The starting design is a 64-residue minibinder modelled against a DUF2119 domain-containing protein from Methanosarcina.

Target sequence: MNTDRIENSCGIEKSEAIENSGGIEKSEAIENSKATKSSETIKSSETIKSSETIENSKGKESSRDSFFSNHECTEMRSDSYPDARMKIYGHERPVRLFVAGLHGDEWKDTTGLLKGIKPPKTGSLALIPLVDCGKYISTLNPDYYPETGKKIIRAIEELKPEIYIELHSYSGENLEKLAGKHRLELIGVPAYSILKEGVLLGSVSPWVRRKYFPKEALCLSFELRKGSMESRKFAARMLEVLKEIQSRDEFIEYMKKEYPAQAKKAMEDYLRFYGEI

Starting binder sequence: MAFGFDPDSEEDVELFRRYSDPNTPEGRRFRQLMKEAFLDGSDPFWVAFLSEEQKEEIRRRLRR

Modelled complex:
């Protein structure tokens, strides 16, 4: 029964082109000894004792327990150090893993979305509301997942989720660079798909996808516009859908029905991309 | 590609530029990775929207 809902969707983003291959740039990046200083500089123009301070402080909570130890929802009470403890609801398949706060200051727009999620009706849901709030390390850096994102890898290896979702955030002035409709022809990689309220949809790194997930798994990356309550509200609705999805095929059918223009545009971009490599 | 690409980071911009350019070692490595992912079924989510005929045509091309 799986079948043929795949045909025919139409995808049209309404935003201008932005050169950034967020949704597809999952290749193992070379070493990346850079510090994400620009990003930090922009965000830390205030007195925010940013994630870096938390990262450098030994006061950072690192109570990452066994993912099967049945940790309760732990209140994240620290004004400066959001709780990083994994929370798991249920024990049956499908297993869904949602992660947020992957680096830098992304926790500000994403961690709260995972702290408020209610248990799924079926299967299980694992949540890591905060992976890292220290110095920004790009997921293009080959050391991100083995080091900064190590708790993600442990969760994947232990749970073997069928559905894996990353939440990221972006500065609104970068929308065209990420999701511009001509991104493929201008910079050689497909654009993020624009869903609604500044929320962008893409894929996770192929290196993570290939190494840790079977081909049937659903692996997605969402980008929220920083500071936008509308982005957070829409993303929360999307997480409620994904919390109840049983499989990759089910989500494909959802997207063909609800976002046909985006699906068509992405399909066209990927067809062209693979026609040229 | 769900990377935290920061257009305001000089290092991220340069890294992204290298991956985007098919004529750099990084760009070739990225494209090789994407080929391999397509052929072994670990392709990006949006590829699932291609028809089986489109996928088969791509497979034939990638194997040449």
């Amino acid at each position: 029964m799986n079948t043929d809902r795949i045909e025919n969707s139409c995808g049209i983003e309404k935003s201008e082109a932005i050169e950034n291959s967020g949704g597809i740039e999952k290749s193992e990046a070379i070493e990346n000894s850079k510090a994400t200083k620009s990003s930090e500089t922009i965000k830390s123009s205030e007195t925010i004792k940013s994630s870096e301070t938390i990262e450098n402080s030994k006061g950072k909570e690192s109570s990452r327990d066994s993912f099967f130890s049945n940790h309760e929802c732990t209140e994240m009470r620290s004004d400066s150090y959001p709780d990083a403890r994994m929370k798991i609801y249920g024990h049956e398949r499908p297993v869904r893993l949602f992660v947020a706060g992957l680096h830098g200051d992304e926790w500000k727009d994403t961690t709260g979305l995972l702290k408020g999620i209610k248990p799924p009706k079926t299967g299980s849901l694992a949540l890591i509301p905060l992976v890292d709030c220290g110095k920004y390390i790009s997921t293009l850096n080959p050391d991100y997942y083995p080091e900064t994102g190590k708790k993600i890898i442990r969760a994947i290896e232990e749970l073997k989720p069928e559905i894996y979702i990353e939440l990221h955030s972006y500065s609104g002035e970068n929308l065209e660079k990420l999701a511009g409709k001509h991104r493929l022809e201008l910079i050689g990689v497909p654009a993020y798909s624009i869903l609604k309220e500044g929320v962008l949809l893409g894929s996770v790194s192929p290196w993570v996808r290939r190494k840790y997930f079977p081909k049937e798994a659903l692996c997605l990356s969402f980008e929220l516009r920083k500071g936008s309550m509308e982005s957070r509200k829409f993303a929360a609705r999307m997480l409620e859908v994904l919390k109840e999805i049983q499989s990759r095929d089910e989500f494909i059918e959802y997207m063909k029905k609800e976002y046909p223009a985006q699906a068509k545009k992405a399909m066209e971009d990927y067809l062209r991309f693979y026609g040229e490599i | 590609m769900a990377f935290g690409f920061d257009p305001d980071s000089e290092e991220d911009v340069e890294l992204f530029r290298r991956y985007s350019d098919p004529n750099t070692p990084e760009g070739r490595r990225f494209r090789q990775l994407m080929k391999e992912a397509f052929l072994d079924g670990s392709d990006p989510f949006w590829v699932a929207f291609l028809s089986e005929e489109q996928k088969e045509e791509i497979r034939r091309r990638l194997r040449r």

The binder's third helix sets Phe45, Trp46 and Phe49 into a largely hydrophobic surface that includes target Leu218, Leu220, Ile252, Met255 and Tyr270. Its first helix lies along target Leu140 and Ile187, its second covers target Pro206 and Arg210, and its fourth reaches target Tyr274 and Gly275. All structures and outcomes here are predictions from a structural model, plausible but untested by experiment. This design is the current lead until another ranks above it.

Phe5Leu+Phe16Lys+Asp40Trp has far lower predicted affinity than the starting design. Phe16 rested against target Arg183, Ile187 and Val189, whereas Lys16 meets target Ile12 instead. Trp40 gives up a salt bridge to target Arg210 for contact with target Lys215, and Leu5 reaches target Leu140. Losing either the aromatic cover or the charge pair could explain the drop.

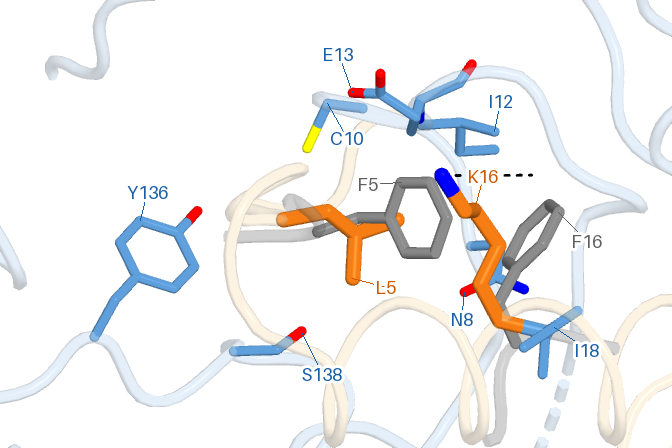
Phe16Lys and Phe5Leu with target Ile12, Tyr136 and Ser138; old side chains are gray, new ones orange and target residues blue. Each close-up shows one of several predicted models, with close polar atoms joined by dashes; some don't hold up in repeat predictions, and the text doesn't count them.

Ala2Ser+Phe16Tyr ranks about level with the current lead and is not kept. Ser2 gains hydrogen bonds to target Tyr192 and the backbone of target Ser203, without net benefit. Tyr16 stays on target Ile187 and also meets target Leu140, suggesting that an aromatic ring suits this nonpolar patch better than lysine does.

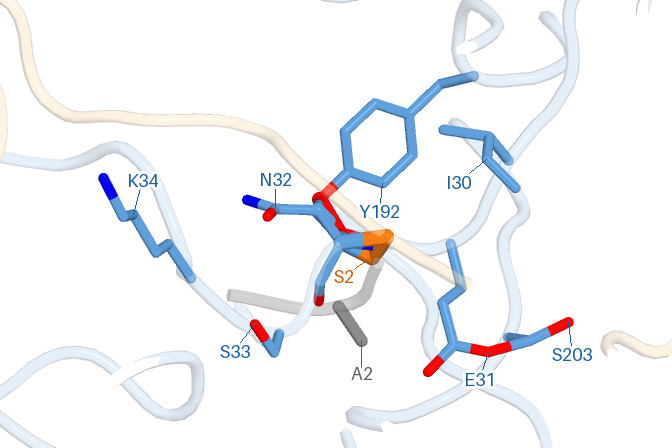
Ala2Ser with target Tyr192 and Ser203.

Phe3Leu+Lys35Ala+Phe45Trp leaves predicted affinity essentially unchanged, so the starting design stays. Trp45 retains the hydrophobic partners of Phe45 and adds target Leu201, though the backbone hydrogen bond to target Ser203 disappears. Leu3 still touches target Leu140, while Ala35 only grazes target Ile277. The pocket around position 45 apparently accepts a larger ring.

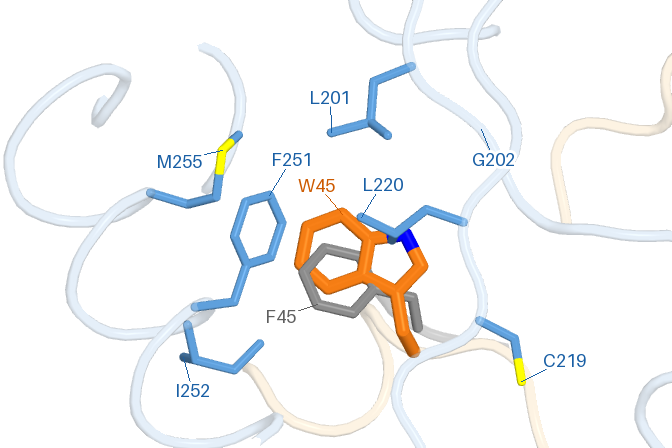
Phe45Trp with target Leu201, Leu220, Phe251, Ile252 and Met255.

Pro7Asn+Glu11Ser+Phe45Trp+Phe49Lys is much less likely to bind, by the model, which finds no reliable placement for it. Trp45 was tolerated in the previous design and Glu11 had no stable contact. Suspicion therefore falls on Lys49, which puts a charge where a ring lay against target Ile252, Met255 and Ala263, although Pro7 also had a partner in target Asn174.

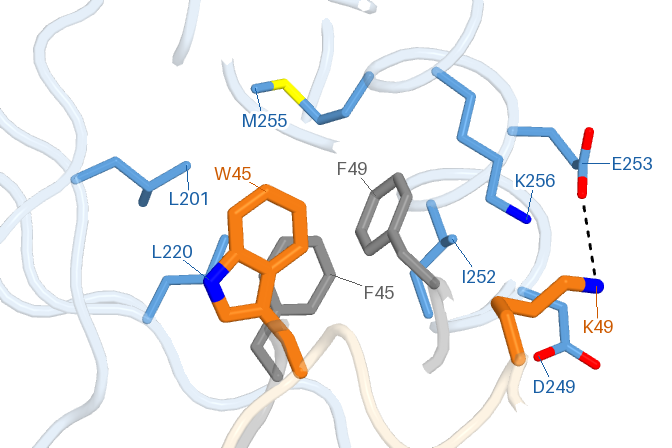
Phe45Trp and Phe49Lys with target Leu220, Ile252, Met255 and Lys256.

Asp6Leu+Phe38Trp underperforms badly in silico, again without a dependable binding position. Asp6 only brushed target Tyr136, and Phe38 lay against target Tyr274. A bulkier ring might not fit there, but the contacts do not establish a cause.

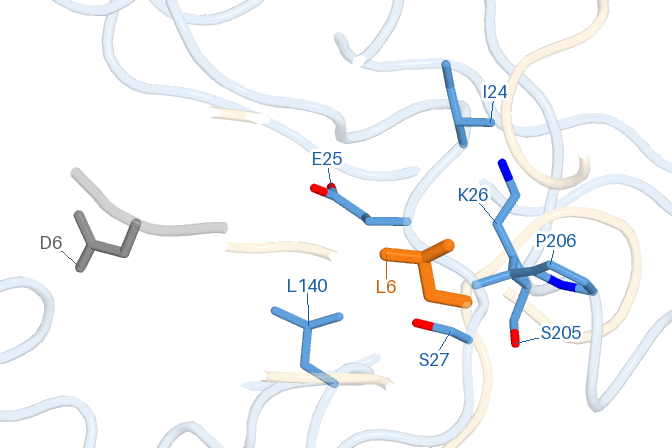
Asp6Leu, with the variant laid onto the earlier design's pose, and target Leu140, Ser205 and Pro206.

With Phe30Ile+Phe49Gly+Leu50Tyr, predicted affinity falls sharply. Gly49 has no side chain to cover target Ile252, Met255, Lys256 and Ala263, and glycine also tends to destabilize helices. Tyr50 keeps target Met267 but loses target Leu271, and Ile30 moves from target Phe273 to Pro206. This second replacement of Phe49 supports a role for its ring, without isolating it.

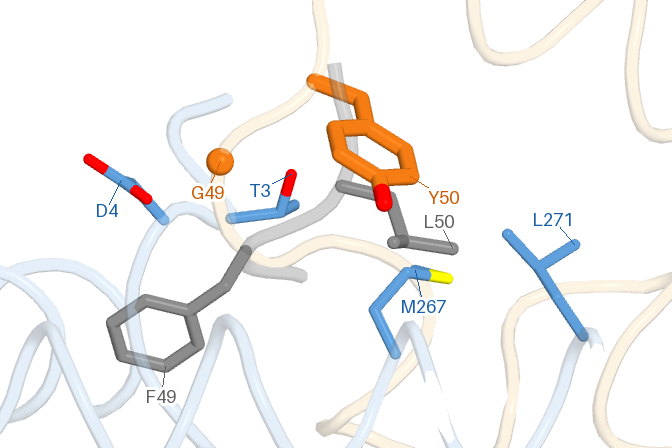
Phe49Gly and Leu50Tyr, with the old binder laid onto the new pose, and target Met267 and Leu271.

Pro7His+Phe45Asn ranks far worse than the current lead. Asn45 touches target Leu218 and hydrogen-bonds to the backbone of target Cys219, but abandons target Leu220, Phe251, Ile252 and Met255. His7 makes only glancing contacts. One polar bond is probably poor compensation for vacating a hydrophobic pocket.

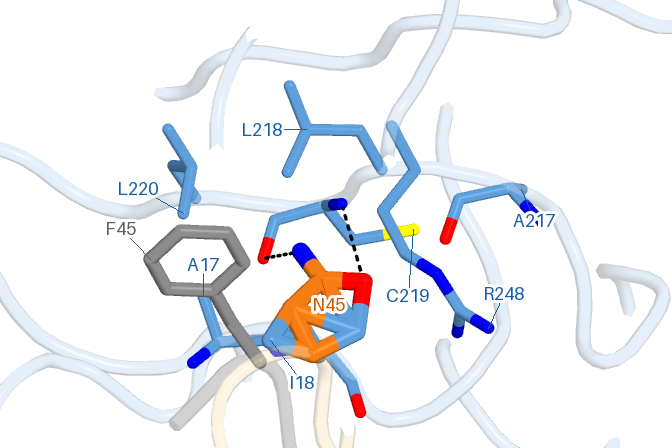
Phe45Asn with target Leu218, Cys219 and Leu220.

Phe30Ile+Arg61Leu is less likely to bind, by the model. Arg61 donated hydrogen bonds to the backbone of target Tyr274 and Gly275, which a leucine side chain cannot do, and Leu61 scarcely reaches the target. Ile30 again leaves target Phe273, now for target Pro206 and Trp207. Both edits loosen contact with the target's C-terminal end, and either may be responsible.

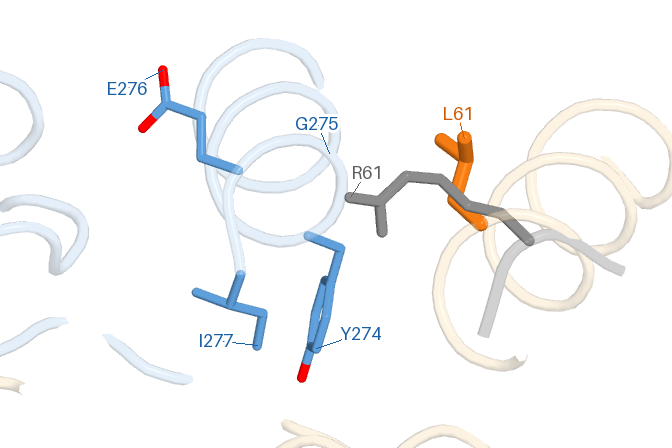
Arg61Leu with target Tyr274, Gly275 and Glu276.

Glu11Asp+Leu33Ser+Ala48Val underperforms in silico. Leu33 covered target Pro206, Trp207 and Arg210, whereas the small, polar Ser33 only skims the arginine. Position 11 remains without a steady partner and Val48 keeps the contact with target Ile252, so the lost nonpolar surface at position 33 is the likeliest cause.

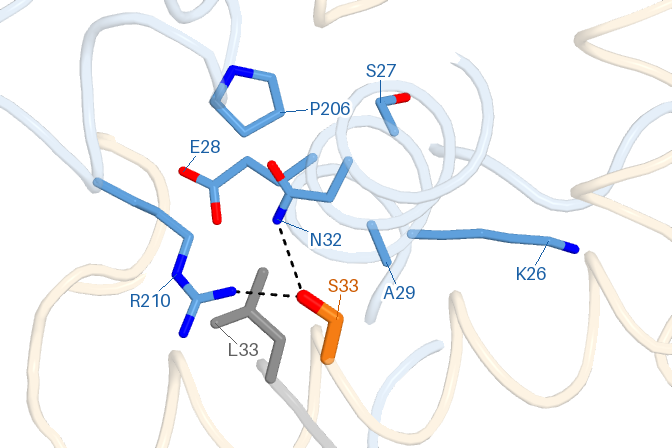
Leu33Ser with target Pro206 and Arg210.

For Asp12Asn+Leu15Val+Met34Tyr+Arg61Asp, predicted affinity is lower. Tyr34 trades target Pro206 for Val189 and Pro190, keeps target Phe273 and makes a backbone hydrogen bond to target Tyr274. However, the shorter Val15 no longer reaches target Leu140, Asn12 draws back from target Tyr136, and Asp61 loses the arginine's contacts entirely. These losses plausibly outweigh any gain.

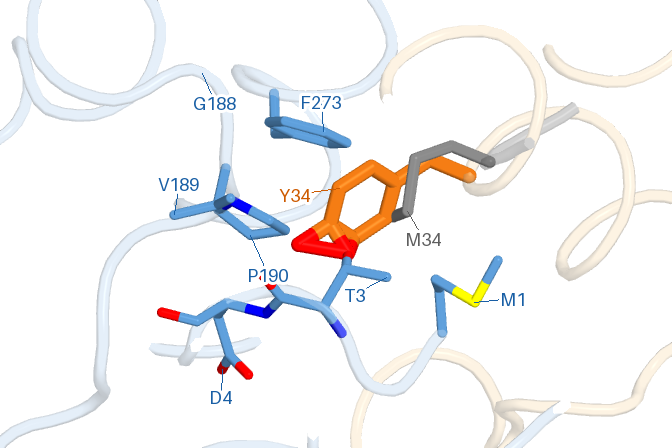
Met34Tyr with target Val189, Pro190 and Phe273.

Glu10Asp+Ser20Ala+Met34Tyr+Lys35Leu also ranks worse. Ala20 lacks the hydroxyl that bonded to the backbone of target Ile187, and Leu35 has little contact with target Ile277. Tyr34 keeps the methionine's partners, and Asp10 has none. As the binder resettles, Arg61 loses its bond to target Tyr274, so weaker anchoring to the target backbone may account for the result.

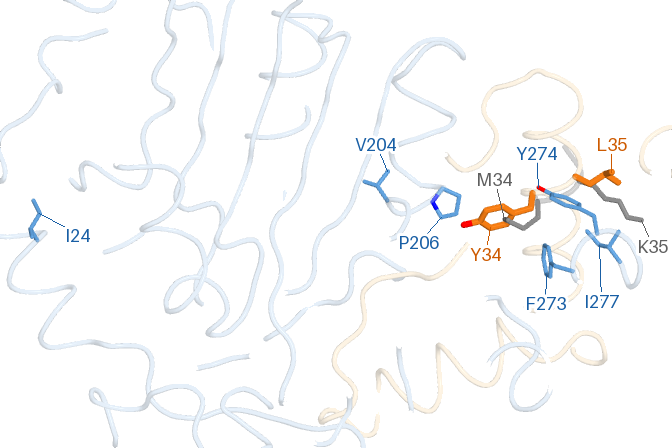
Met34Tyr and Lys35Leu with target Pro206, Phe273 and Ile277.

Ser42Thr+Ala48Lys outperforms the starting design in silico and becomes the current lead. Thr42 adds a hydrogen bond to target Arg210, which Ser42 merely touched. Lys48 lies against target Ile252 and Arg248, despite sharing the arginine's positive charge. Elsewhere, Trp46 gains a hydrogen bond to target Ser193. The threonine offers the simplest chemical explanation, but neither edit is tested alone.

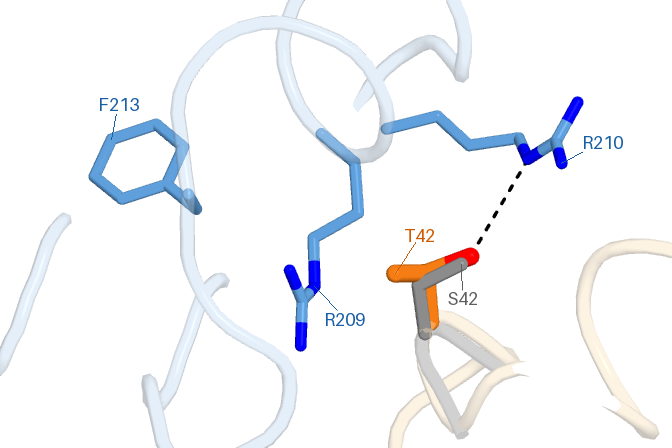
Ser42Thr with target Arg209, Arg210 and Phe213.

Ala2Leu+Glu11Gln+Phe45Val+Arg61Tyr ranks far below this new lead, and the model cannot place it with confidence. Valine is hydrophobic but probably too small to fill the pocket of target Leu218, Leu220, Phe251, Ile252 and Met255. The design also replaces Arg61, which touched target Gly275, and enlarges Ala2 beside target Tyr192, so the loss may have several sources.

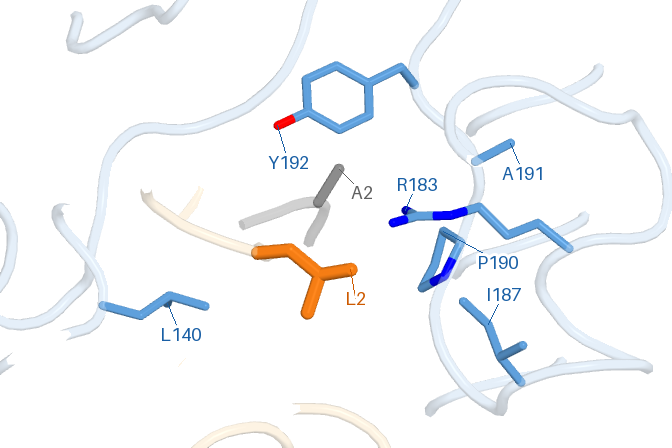
Ala2Leu, with the variant laid onto the earlier design's pose, and target Pro190, Ala191 and Tyr192.

Phe5Tyr+Asp6Asn+Ser20Arg+Ala37Met has higher predicted affinity, and all its edits carry forward into the current lead. Ala37 hardly reached target Arg210, but Met37 spreads across target Pro206, Arg209 and Arg210. Its flexible, nonpolar chain suits a proline ring and the aliphatic stems of arginines, making it a plausible contributor. Arg20 exchanges the serine's hydrogen bond for side-chain contact with target Ile187. Asn6 stays on target Tyr136, while Tyr5 sits more loosely against target Leu178.

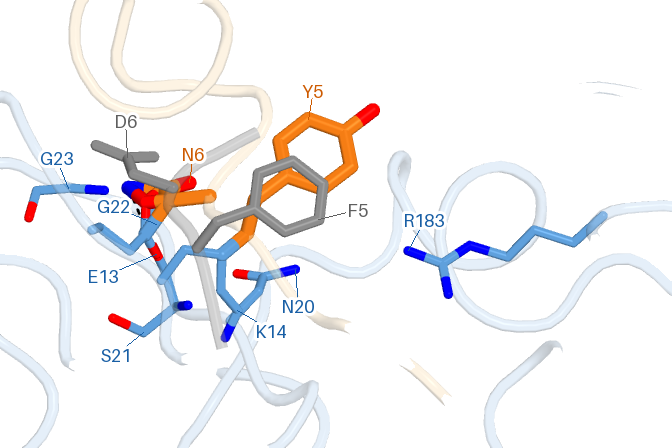
Phe5Tyr and Asp6Asn with target Glu13, Lys14 and Arg183.

Asp43Val+Lys48Ser+Leu62Phe is more likely to bind than the current lead, by the model, and replaces it. Phe62 lies against target Tyr274 and Ile277, where leucine only grazed the tyrosine. Ser48 removes the positive charge beside target Arg248 and restores contact with target Ile252. Asp43 had already lost its original salt bridge, and Val43 is similarly peripheral. Added aromatic contact and relief of repulsion are both reasonable explanations.

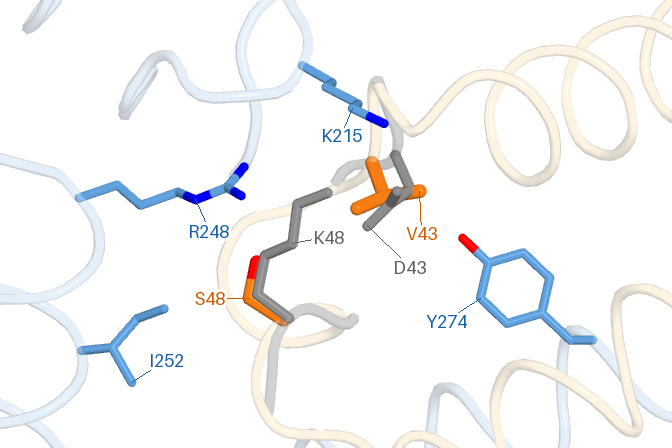
Lys48Ser and Asp43Val with target Arg248, Ile252 and Tyr274.

This last design is the best overall, with a confidently modelled interface and far higher predicted affinity than the start. Its net edits are Phe5Tyr+Asp6Asn+Ser20Arg+Ala37Met+Ser42Thr+Asp43Val+Ala48Ser+Leu62Phe.

Final binder sequence: MAFGYNPDSEEDVELFRRYRDPNTPEGRRFRQLMKEMFLDGTVPFWVSFLSEEQKEEIRRRFRR

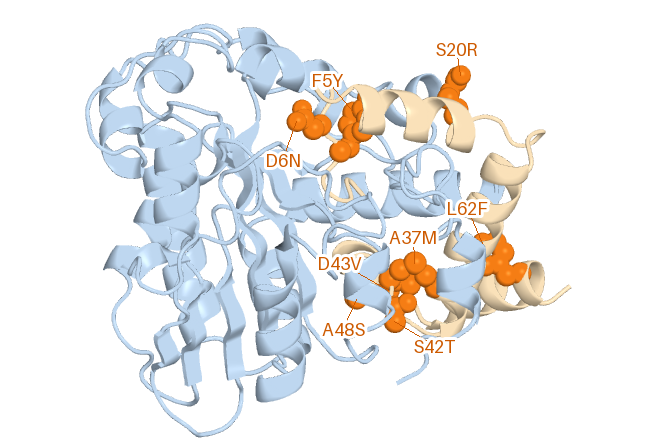
The final complex, with the target pale blue, the binder pale orange and side chains that differ from the start as orange spheres.

For this target, the predictions favor an aromatic core on the binder's third helix: phenylalanine or tryptophan at 45 in the pocket around target Leu220 and Phe251, and Phe49 against target Ile252. Trp46 is never varied, but sits centrally between target Ser193, Met255 and Tyr270. Around this core they favor an aromatic ring at 16 near target Ile187, Leu33 and Met37 over target Pro206, and Phe62 against target Tyr274. The preferred polar partners are Glu36, Asp40 and Thr42 beside target Arg210, and arginines at 20 and 61 that can hydrogen-bond to the target backbone. A small, neutral residue appears to suit position 48, near target Arg248.

The predictions argue against small or charged replacements at 45 and 49, lysine at 16, shortening Leu33 and removing Arg61. Designs carrying Ile30, Tyr34 or Trp38 also rank worse. Because every design combines edits, each of these preferences is an inference.